# Changing a nanobody against glyoxalase

The target is glyoxalase: MKLTSEQVKQTVNQLGAQVLPDEHPAMPQLNSMFGEHTFFVDEMGLKVLEPTASPGADRQSGEVVSLADWGDSDLTRLMAHEPEPTGVIVVFEHVRH

The starting nanobody, numbered sequentially along its chain, is: QVQLVESGGGLVQAGGSLRLSCAASGSIDSIFSMGWYRQAPGKERELVAAIVTGSSRTYYADSVKGRFTISRDNAKNTVYLQMNSLKPEDTAVYYCAAFDLSRMKIYWGQGTQVTVSS

Structure prediction before any mutation:
Amino acid sequence: MKLTSEQVKQTVNQLGAQVLPDEHPAMPQLNSMFGEHTFFVDEMGLKVLEPTASPGADRQSGEVVSLADWGDSDLTRLMAHEPEPTGVIVVFEHVRH
Amino acid sequence: QVQLVESGGGLVQAGGSLRLSCAASGSIDSIFSMGWYRQAPGKERELVAAIVTGSSRTYYADSVKGRFTISRDNAKNTVYLQMNSLKPEDTAVYYCAAFDLSRMKIYWGQGTQVTVSS
Repeated sequence: MKLTSEQVKQTVNQLGAQVLPDEHPAMPQLNSMFGEHTFFVDEMGLKVLEPTASPGADRQSGEVVSLADWGDSDLTRLMAHEPEPTGVIVVFEHVRH
Repeated sequence: QVQLVESGGGLVQAGGSLRLSCAASGSIDSIFSMGWYRQAPGKERELVAAIVTGSSRTYYADSVKGRFTISRDNAKNTVYLQMNSLKPEDTAVYYCAAFDLSRMKIYWGQGTQVTVSS
């Protein structure tokens, strides 16, 4: 799914992932291949979040879905695969003051 | 560094065909996907077709579906764009692009002109 700026920040904090900027020239390719998402990269590979809430529930969490894994231990080559749910859940909390 | 060399552009009459080639060289092991963009005068560059390296996953813009086919020769590190049933609206400079996702870097070719006359 496409995330808000706050959801991106919370995802980065929980996963230690790097977010791909929306303005990056390759975003049309990624969005076209995998649907419109916010994309993340970490030591495990390329990931997105998909909704976990039941219909009618608030968007309070996302499941991490893997799209590519690193093919090498030096993290230089990403190997794409069919989308695979990881079971890892990112929970979004409201901002507190 | 990645270098991309496009070829196969030219002048063709409407209804004709062209095949574009893009050979990749250099540090190509980290390339996630390759594709073709096009830019007509006064318009923004748009994605035409793309293919994920080492997979059959492809994308086509709606305006070219059924007419254009992207393919890859992994042994030659070359992607092709077979363009059939060409229309004057396909007239543009076509750019090969290679995406290194891990470095968040896109490499561009110099472009090849495709001109479709009526």

All structures and binding effects here are computed, not measured.

## 1. F99Y

Binder F99, in CDR3, rests against target H24, A26 and L30. Bearing the F99Y substitution, the binder is predicted to bind less strongly. It cannot be placed reliably on the target, so any explanation is tentative, but the added hydroxyl may suit these largely nonpolar neighbours poorly.

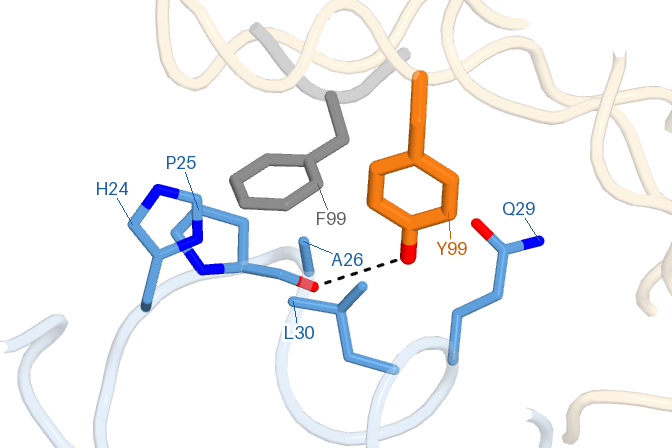
F99Y near target H24, A26 and L30, with the old side chain gray, the new one orange and target residues blue. The close-ups each come from a single predicted structure, whose polar contacts are dashed; some don't hold up in repeat predictions, and the text doesn't count them.

## 2. S33G and V52G

Binder S33, in CDR1, hydrogen-bonds to target Q29, while V52, in CDR2, touches target M33. With both changed to glycine, predicted binding suffers. No dependable pose emerges. Glycine removes side chains and loosens the backbone, and either change could be responsible.

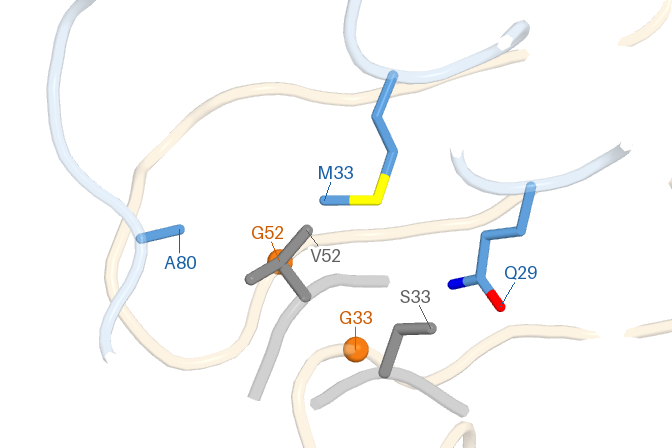
S33G and V52G near target Q29, M33 and A80.

## 3. F32W

Binder F32, in CDR1, lies against target F34, L78 and A80. F32W is expected to weaken binding. The mutant's position is uncertain, though the larger indole ring may fit this hydrophobic site badly.

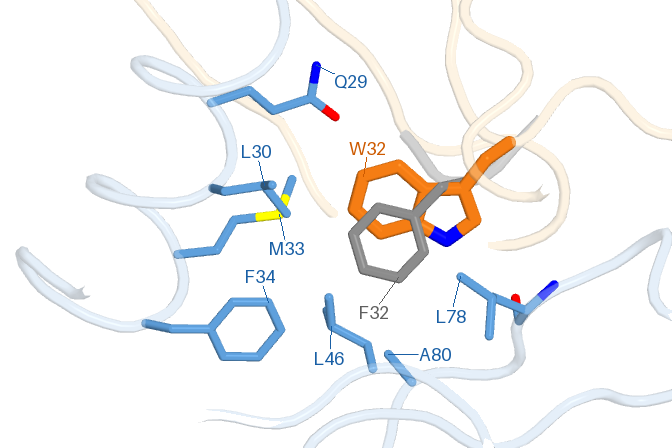
F32W among target L30, F34, L78 and A80.

## 4. Y59A

Binder Y59, in CDR2, touches S32 on a target helix. The binder with Y59A is predicted to outbind the working design by a wide margin. Alanine reaches target S32 and M33, and binder R57 also gains contact with M33. Removing the ring probably lets CDR2 settle closer to the helix. This mutant becomes the working design.

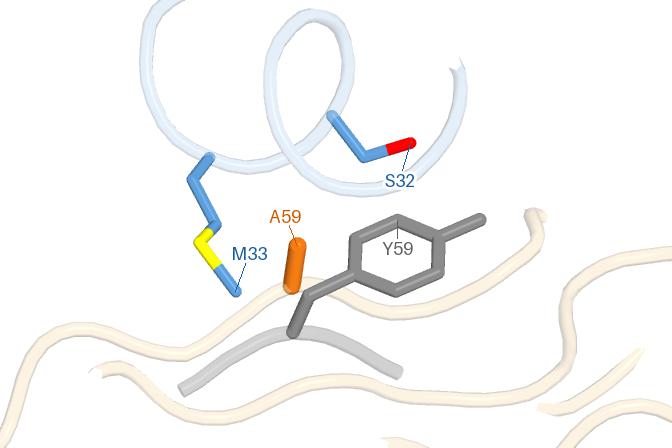
Y59A beside target S32 and M33.

## 5. A59R

Binder A59 now sits against target S32 and M33. Bearing A59R, the binder is predicted to bind far less strongly. No trustworthy pose is found, but a long, charged side chain plausibly undoes the close approach that alanine allows.

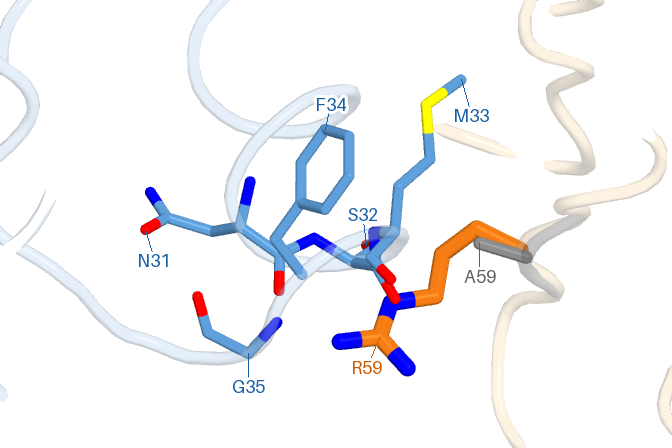
A59R laid onto the earlier design's pose, near target S32, M33 and F34.

## 6. L101V and I106V

In binder CDR3, L101 touches target L30, L46 and L78, and I106 touches target H24, P25 and A26. With both shortened to valine, predicted binding improves.

V101 now meets target V41, W70 and L78, while V106 keeps P25 and A26. In CDR1, binder D29 gains contact with target R77 and a backbone-to-backbone hydrogen bond with L78, and binder S30 reaches target W70. Binder Y37 loses its hydrogen bonds to target P25 and Q29, as binder S102 does to target T76. The smaller side chains seem to let the nanobody reseat, though neither can be credited alone. Both are carried forward.

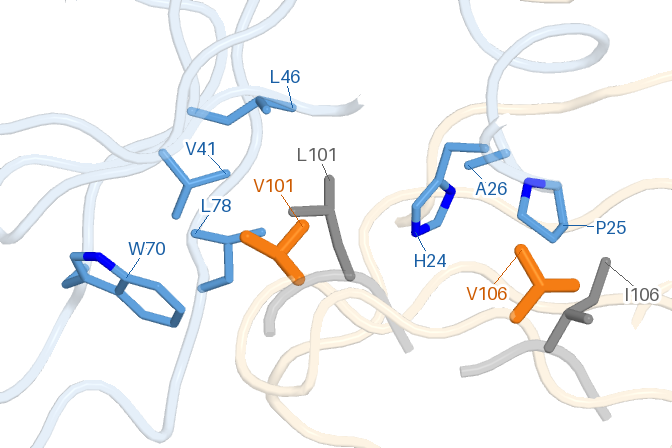
L101V and I106V with target P25, A26, V41, W70 and L78.

## 7. V101I

Binder V101 lies among target V41, W70 and L78. V101I is expected to weaken binding greatly. Isoleucine touches target L46 and L78 instead. Binder Y37 recovers its hydrogen bonds, but binder D29 and S30 lose their new contacts. A single extra carbon appears enough to push the nanobody back toward its earlier seating.

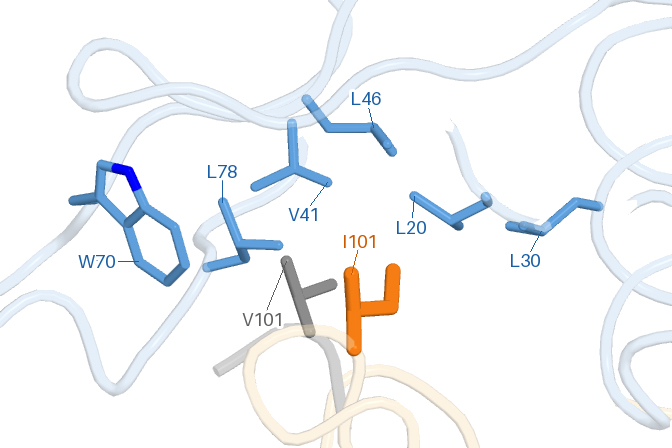
V101I among target V41, L46, W70 and L78.

## 8. M34A and G35Y

Binder M34 and G35, in CDR1, only graze target Q29. The binder with M34A and G35Y is predicted to fall far short of the working design. It has no reliable pose. Position 34 usually points into a nanobody's core, so alanine could leave a cavity, or tyrosine at 35 could crowd the target helix.

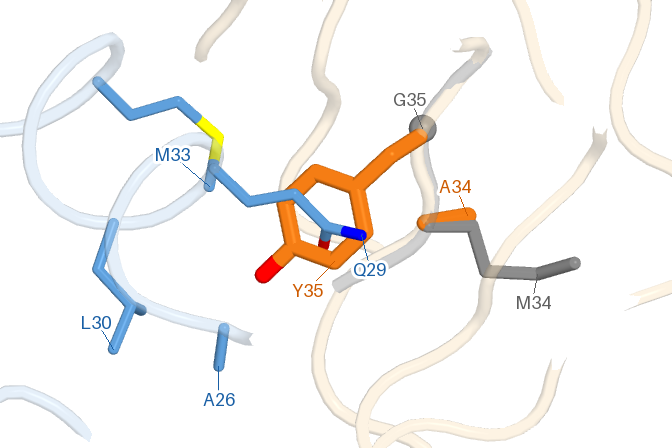
M34A and G35Y laid onto the earlier design's pose, near target A26, Q29 and M33.

## 9. A59E and V106I

Binder A59 touches target S32 and M33, and binder V106 touches target P25 and A26. Bearing A59E and V106I, the binder is predicted to bind much less strongly. Both new residues keep those partners, yet binder D29 loses its bond to target L78, and binder S30 and F32 lose target W70 and L67, respectively. Added bulk at either position, or the new charge, may shift the whole binder.

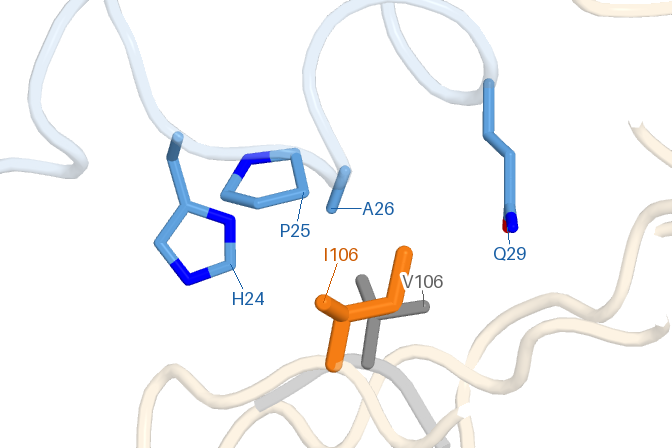
V106I near target H24, P25 and A26.

## 10. F32I and T53S

In the working design, binder F32 fills a pocket lined by target L30, F34, L46, L67, A68, L78 and A80. Binder T53, in CDR2, brushes target A80. With F32I and T53S, predicted binding suffers badly. Isoleucine retains only L78 and A80, while serine still brushes A80. The underfilled pocket is the likelier cause, although the changes are not separated.

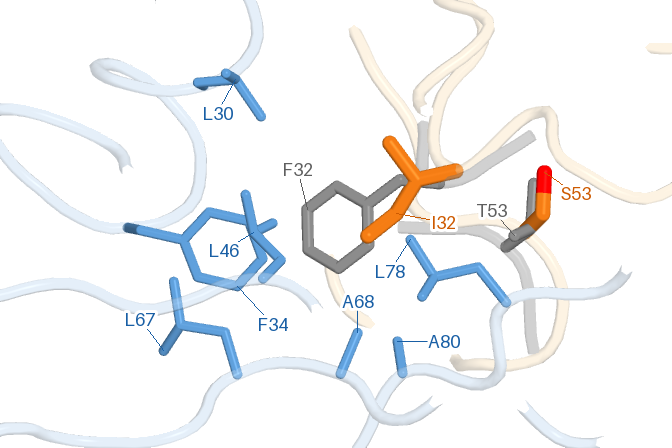
F32I and T53S with target F34, L67, L78 and A80.

## 11. F32W

This change returns in the newer background, where binder F32 reaches as far as target L67. F32W is expected to weaken binding sharply. Tryptophan keeps most of the pocket but loses L67, while binder D29 loses its bond to target L78 and binder S30 leaves target W70. The pocket seems sized for phenylalanine, with a larger ring displacing CDR1.

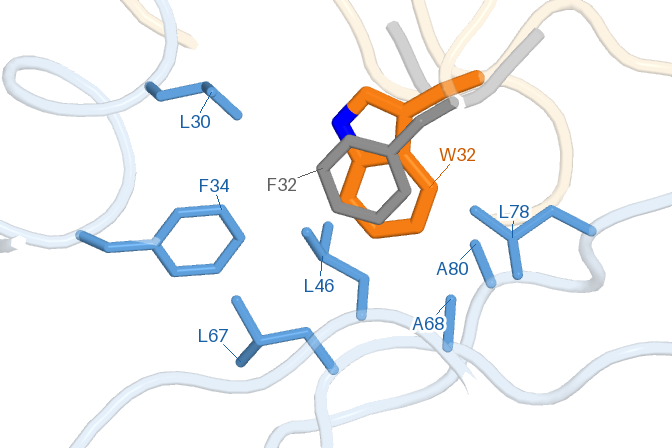
F32W among target L30, F34, L46, L67 and L78.

## 12. S33G and F99Y

Binder S33 hydrogen-bonds to target Q29, and binder F99 contacts target L20, H24, A26 and L30. The binder with S33G and F99Y is predicted to underperform the working design severely. Glycine makes no lasting contact, tyrosine touches only target A26 and Q29, and binder D29 and S30 lose their hold. Since F99Y also fares worse alone, it probably contributes, but the cost of S33G remains unknown.

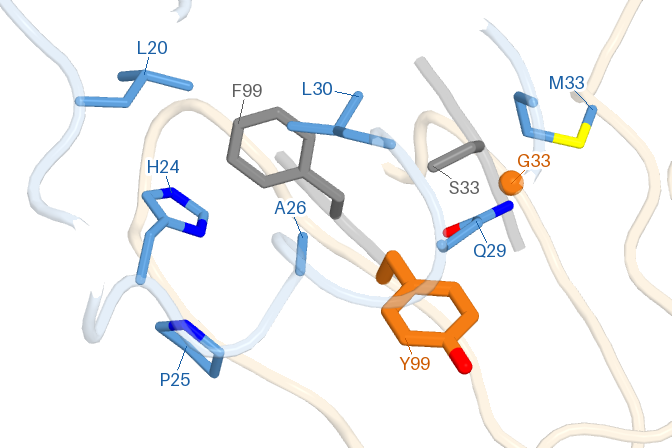
S33G and F99Y near target L20, H24, A26, Q29 and L30.

## 13. R57I

Binder R57, in CDR2, forms a salt bridge with target E82, hydrogen-bonds to the M33 backbone and lies along M33, F34 and P83. Bearing R57I, the binder is predicted to bind far less strongly. Isoleucine keeps only the nonpolar contacts with M33 and F34, and the hold of CDR1 loosens too. Arginine likely suits this site because it pairs a long hydrocarbon stem with a charged, hydrogen-bonding tip.

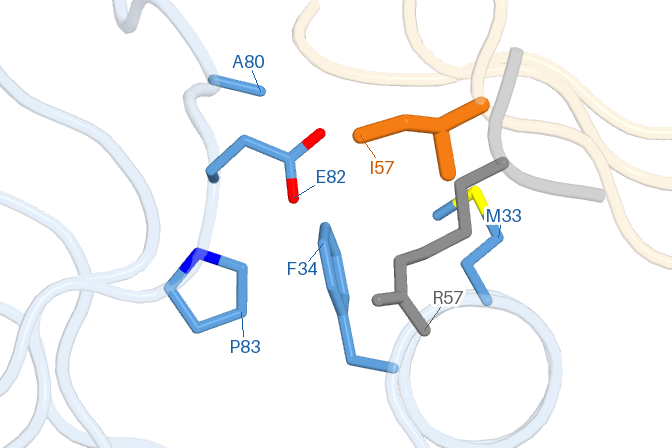
R57I with target M33, F34, E82 and P83.

## 14. A59F and V101A

Binder A59 meets target S32 and M33, while binder V101 meets target V41, W70 and L78. With A59F and V101A, predicted binding suffers. Phenylalanine touches only S32, as tyrosine did, and alanine only L78. Binder D29 and S30 again lose their contacts. Position 59 may now be too large, position 101 too small, or both.

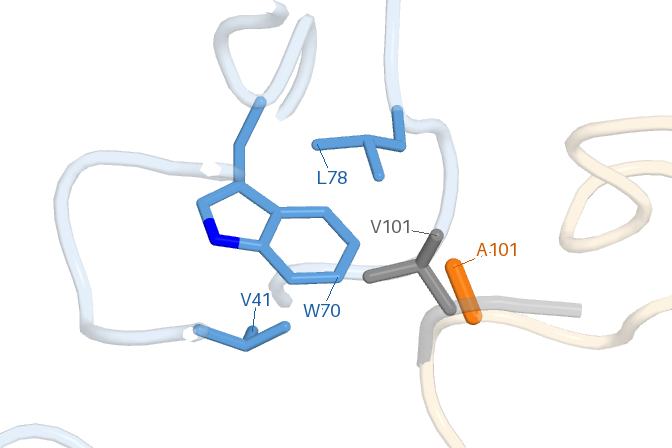
V101A near target V41, W70 and L78.

## 15. A59S and A98Q

Binder A59 rests on target S32 and M33, and A98, in CDR3, skims target Q29. Together, A59S and A98Q are expected to weaken binding. Serine keeps both partners and adds a hydrogen bond to S32, glutamine still skims Q29, and binder Y37 loses target P28. These contacts do not clearly explain the decline, but a new hydrogen bond need not repay the cost of stripping water from polar groups.

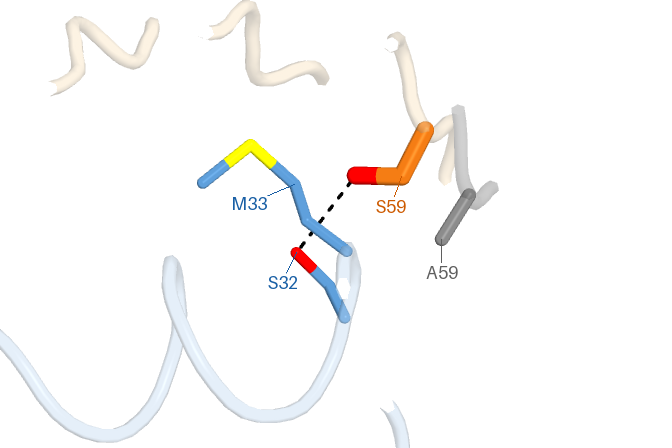
A59S beside target S32 and M33.

## 16. S33Y and V52I

Binder S33 bonds to target Q29, and binder V52 touches target M33 and F34. The binder with S33Y and V52I is predicted to trail the working design by far. Tyrosine bonds to the target A26 backbone and spreads across A26, Q29, L30 and M33, while isoleucine keeps valine's partners. However, binder A50 and R57 lose packing against target M33, and binder A97 loses its backbone bond to target Q29. The added bulk may prop the binder away from the helix.

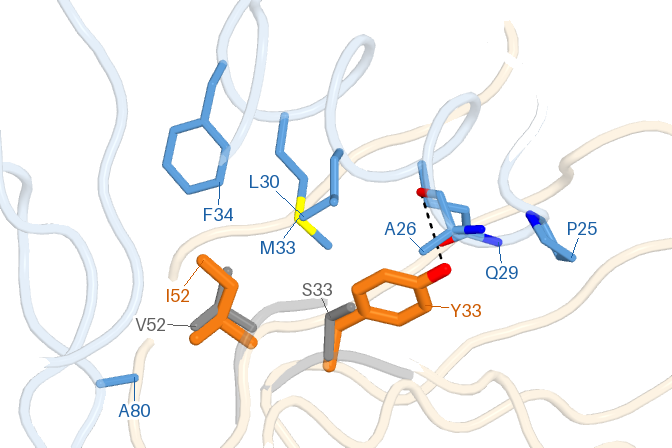
S33Y and V52I with target A26, Q29, L30, M33 and F34.

## 17. R57Y and S102I

Binder R57 links target M33, F34, E82 and P83, and S102, in CDR3, touches target W70. Bearing R57Y and S102I, the binder is predicted to bind much less strongly. Tyrosine moves to target A80 and H81, hydrogen-bonding with H81 and E82, while isoleucine touches target W70 and T76. Binder D29 and S30 lose their former partners. Losing the salt bridge and helix contacts probably matters, as with R57I, though S102I may share the blame.

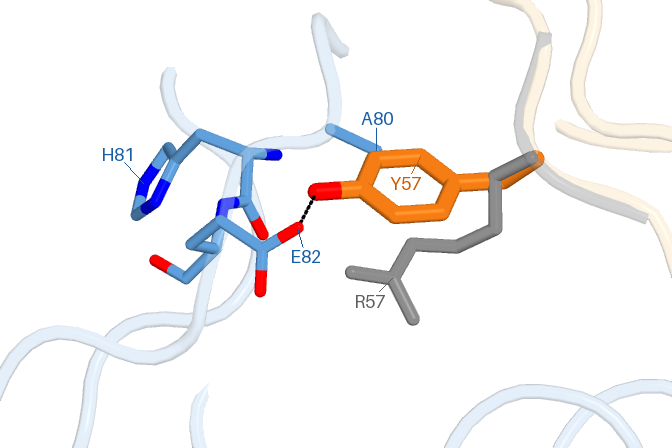
R57Y with target A80, H81 and E82, with the old binder laid onto the new pose.

## 18. G35S and S102L

Binder G35 lies at the edge of contact with target Q29, and binder S102 touches target W70. With G35S and S102L, predicted binding suffers. Serine remains marginal, while leucine keeps W70 and reaches target E43. Binder D29, S30 and F32 lose target R77, W70 and L78, respectively. A greasy side chain beside a glutamate may be unfavorable, or either larger residue may nudge CDR1 aside.

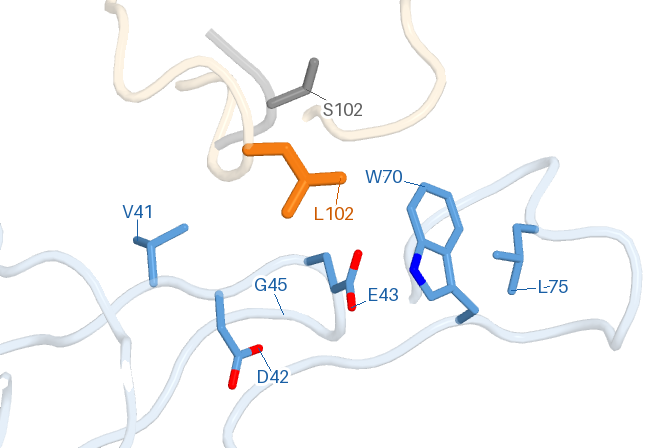
S102L near target E43 and W70.

## 19. A98Y

Binder A98 makes only glancing contact with target Q29. A98Y is expected to leave binding about as it is. Tyrosine has no persistent target contact, and a hydrogen bond from binder Y37 to target Q29 replaces the one from the binder A97 backbone. The side chain probably points away from the interface. The change is not kept.

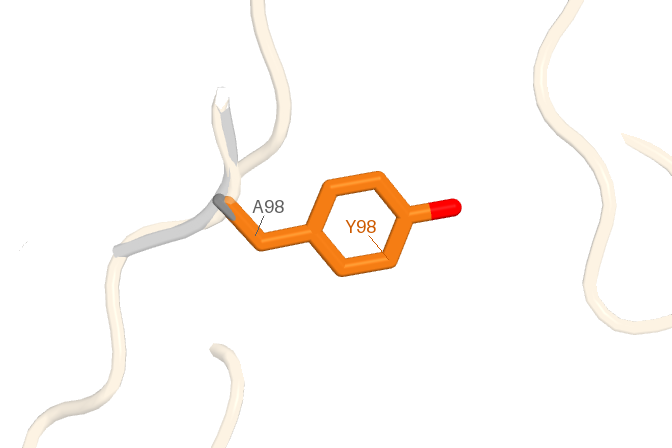
A98Y, with no target residue close enough to be drawn.

## The resulting design

The best design overall is mutant 6, which carries Y59A, L101V and I106V. It has a confidently modelled interface and is predicted to bind far better than the starting nanobody.

Its sequence is: QVQLVESGGGLVQAGGSLRLSCAASGSIDSIFSMGWYRQAPGKERELVAAIVTGSSRTAYADSVKGRFTISRDNAKNTVYLQMNSLKPEDTAVYYCAAFDVSRMKVYWGQGTQVTVSS

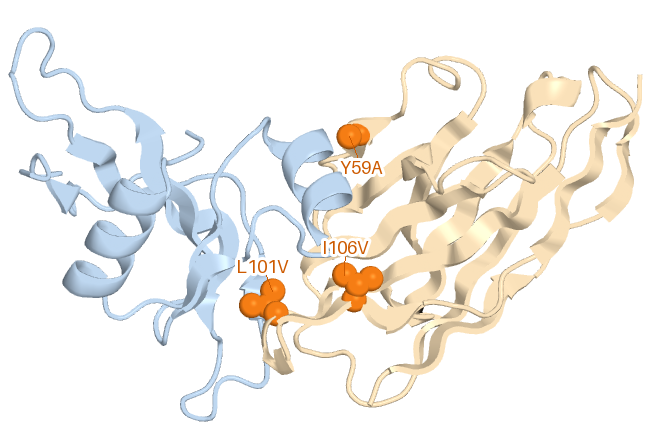
The final complex, with the target pale blue, the binder pale orange and side chains that differ from the start as orange spheres.

## What this target wants

The predictions favor nonpolar side chains of closely matched size. Binder position 32 does best with phenylalanine in the pocket around target F34, L67 and L78. Position 99 favors phenylalanine over tyrosine beside target L20, H24 and L30, and position 101 favors valine against target V41, W70 and L78. This arrangement goes with binder D29 bonding to the target L78 backbone and binder S30 touching target W70, contacts that many weaker mutants lose.

Along the target helix bearing Q29, S32 and M33, the predictions favor small binder residues: alanine at 59 and, on the less direct evidence of paired changes, serine at 33, glycine at 35 and valine at 52. The same caution applies to serine at 102 and valine at 106. Position 57 favors arginine, which spans from that helix to target E82, while position 98 tolerates tyrosine without benefit.

The predictions argue against bulk or charge at binder position 59, enlarging 32 or 101, and removing the positive charge at 57. A new hydrogen bond or wider contact at one residue is a poor guide if it unseats the rest of the interface.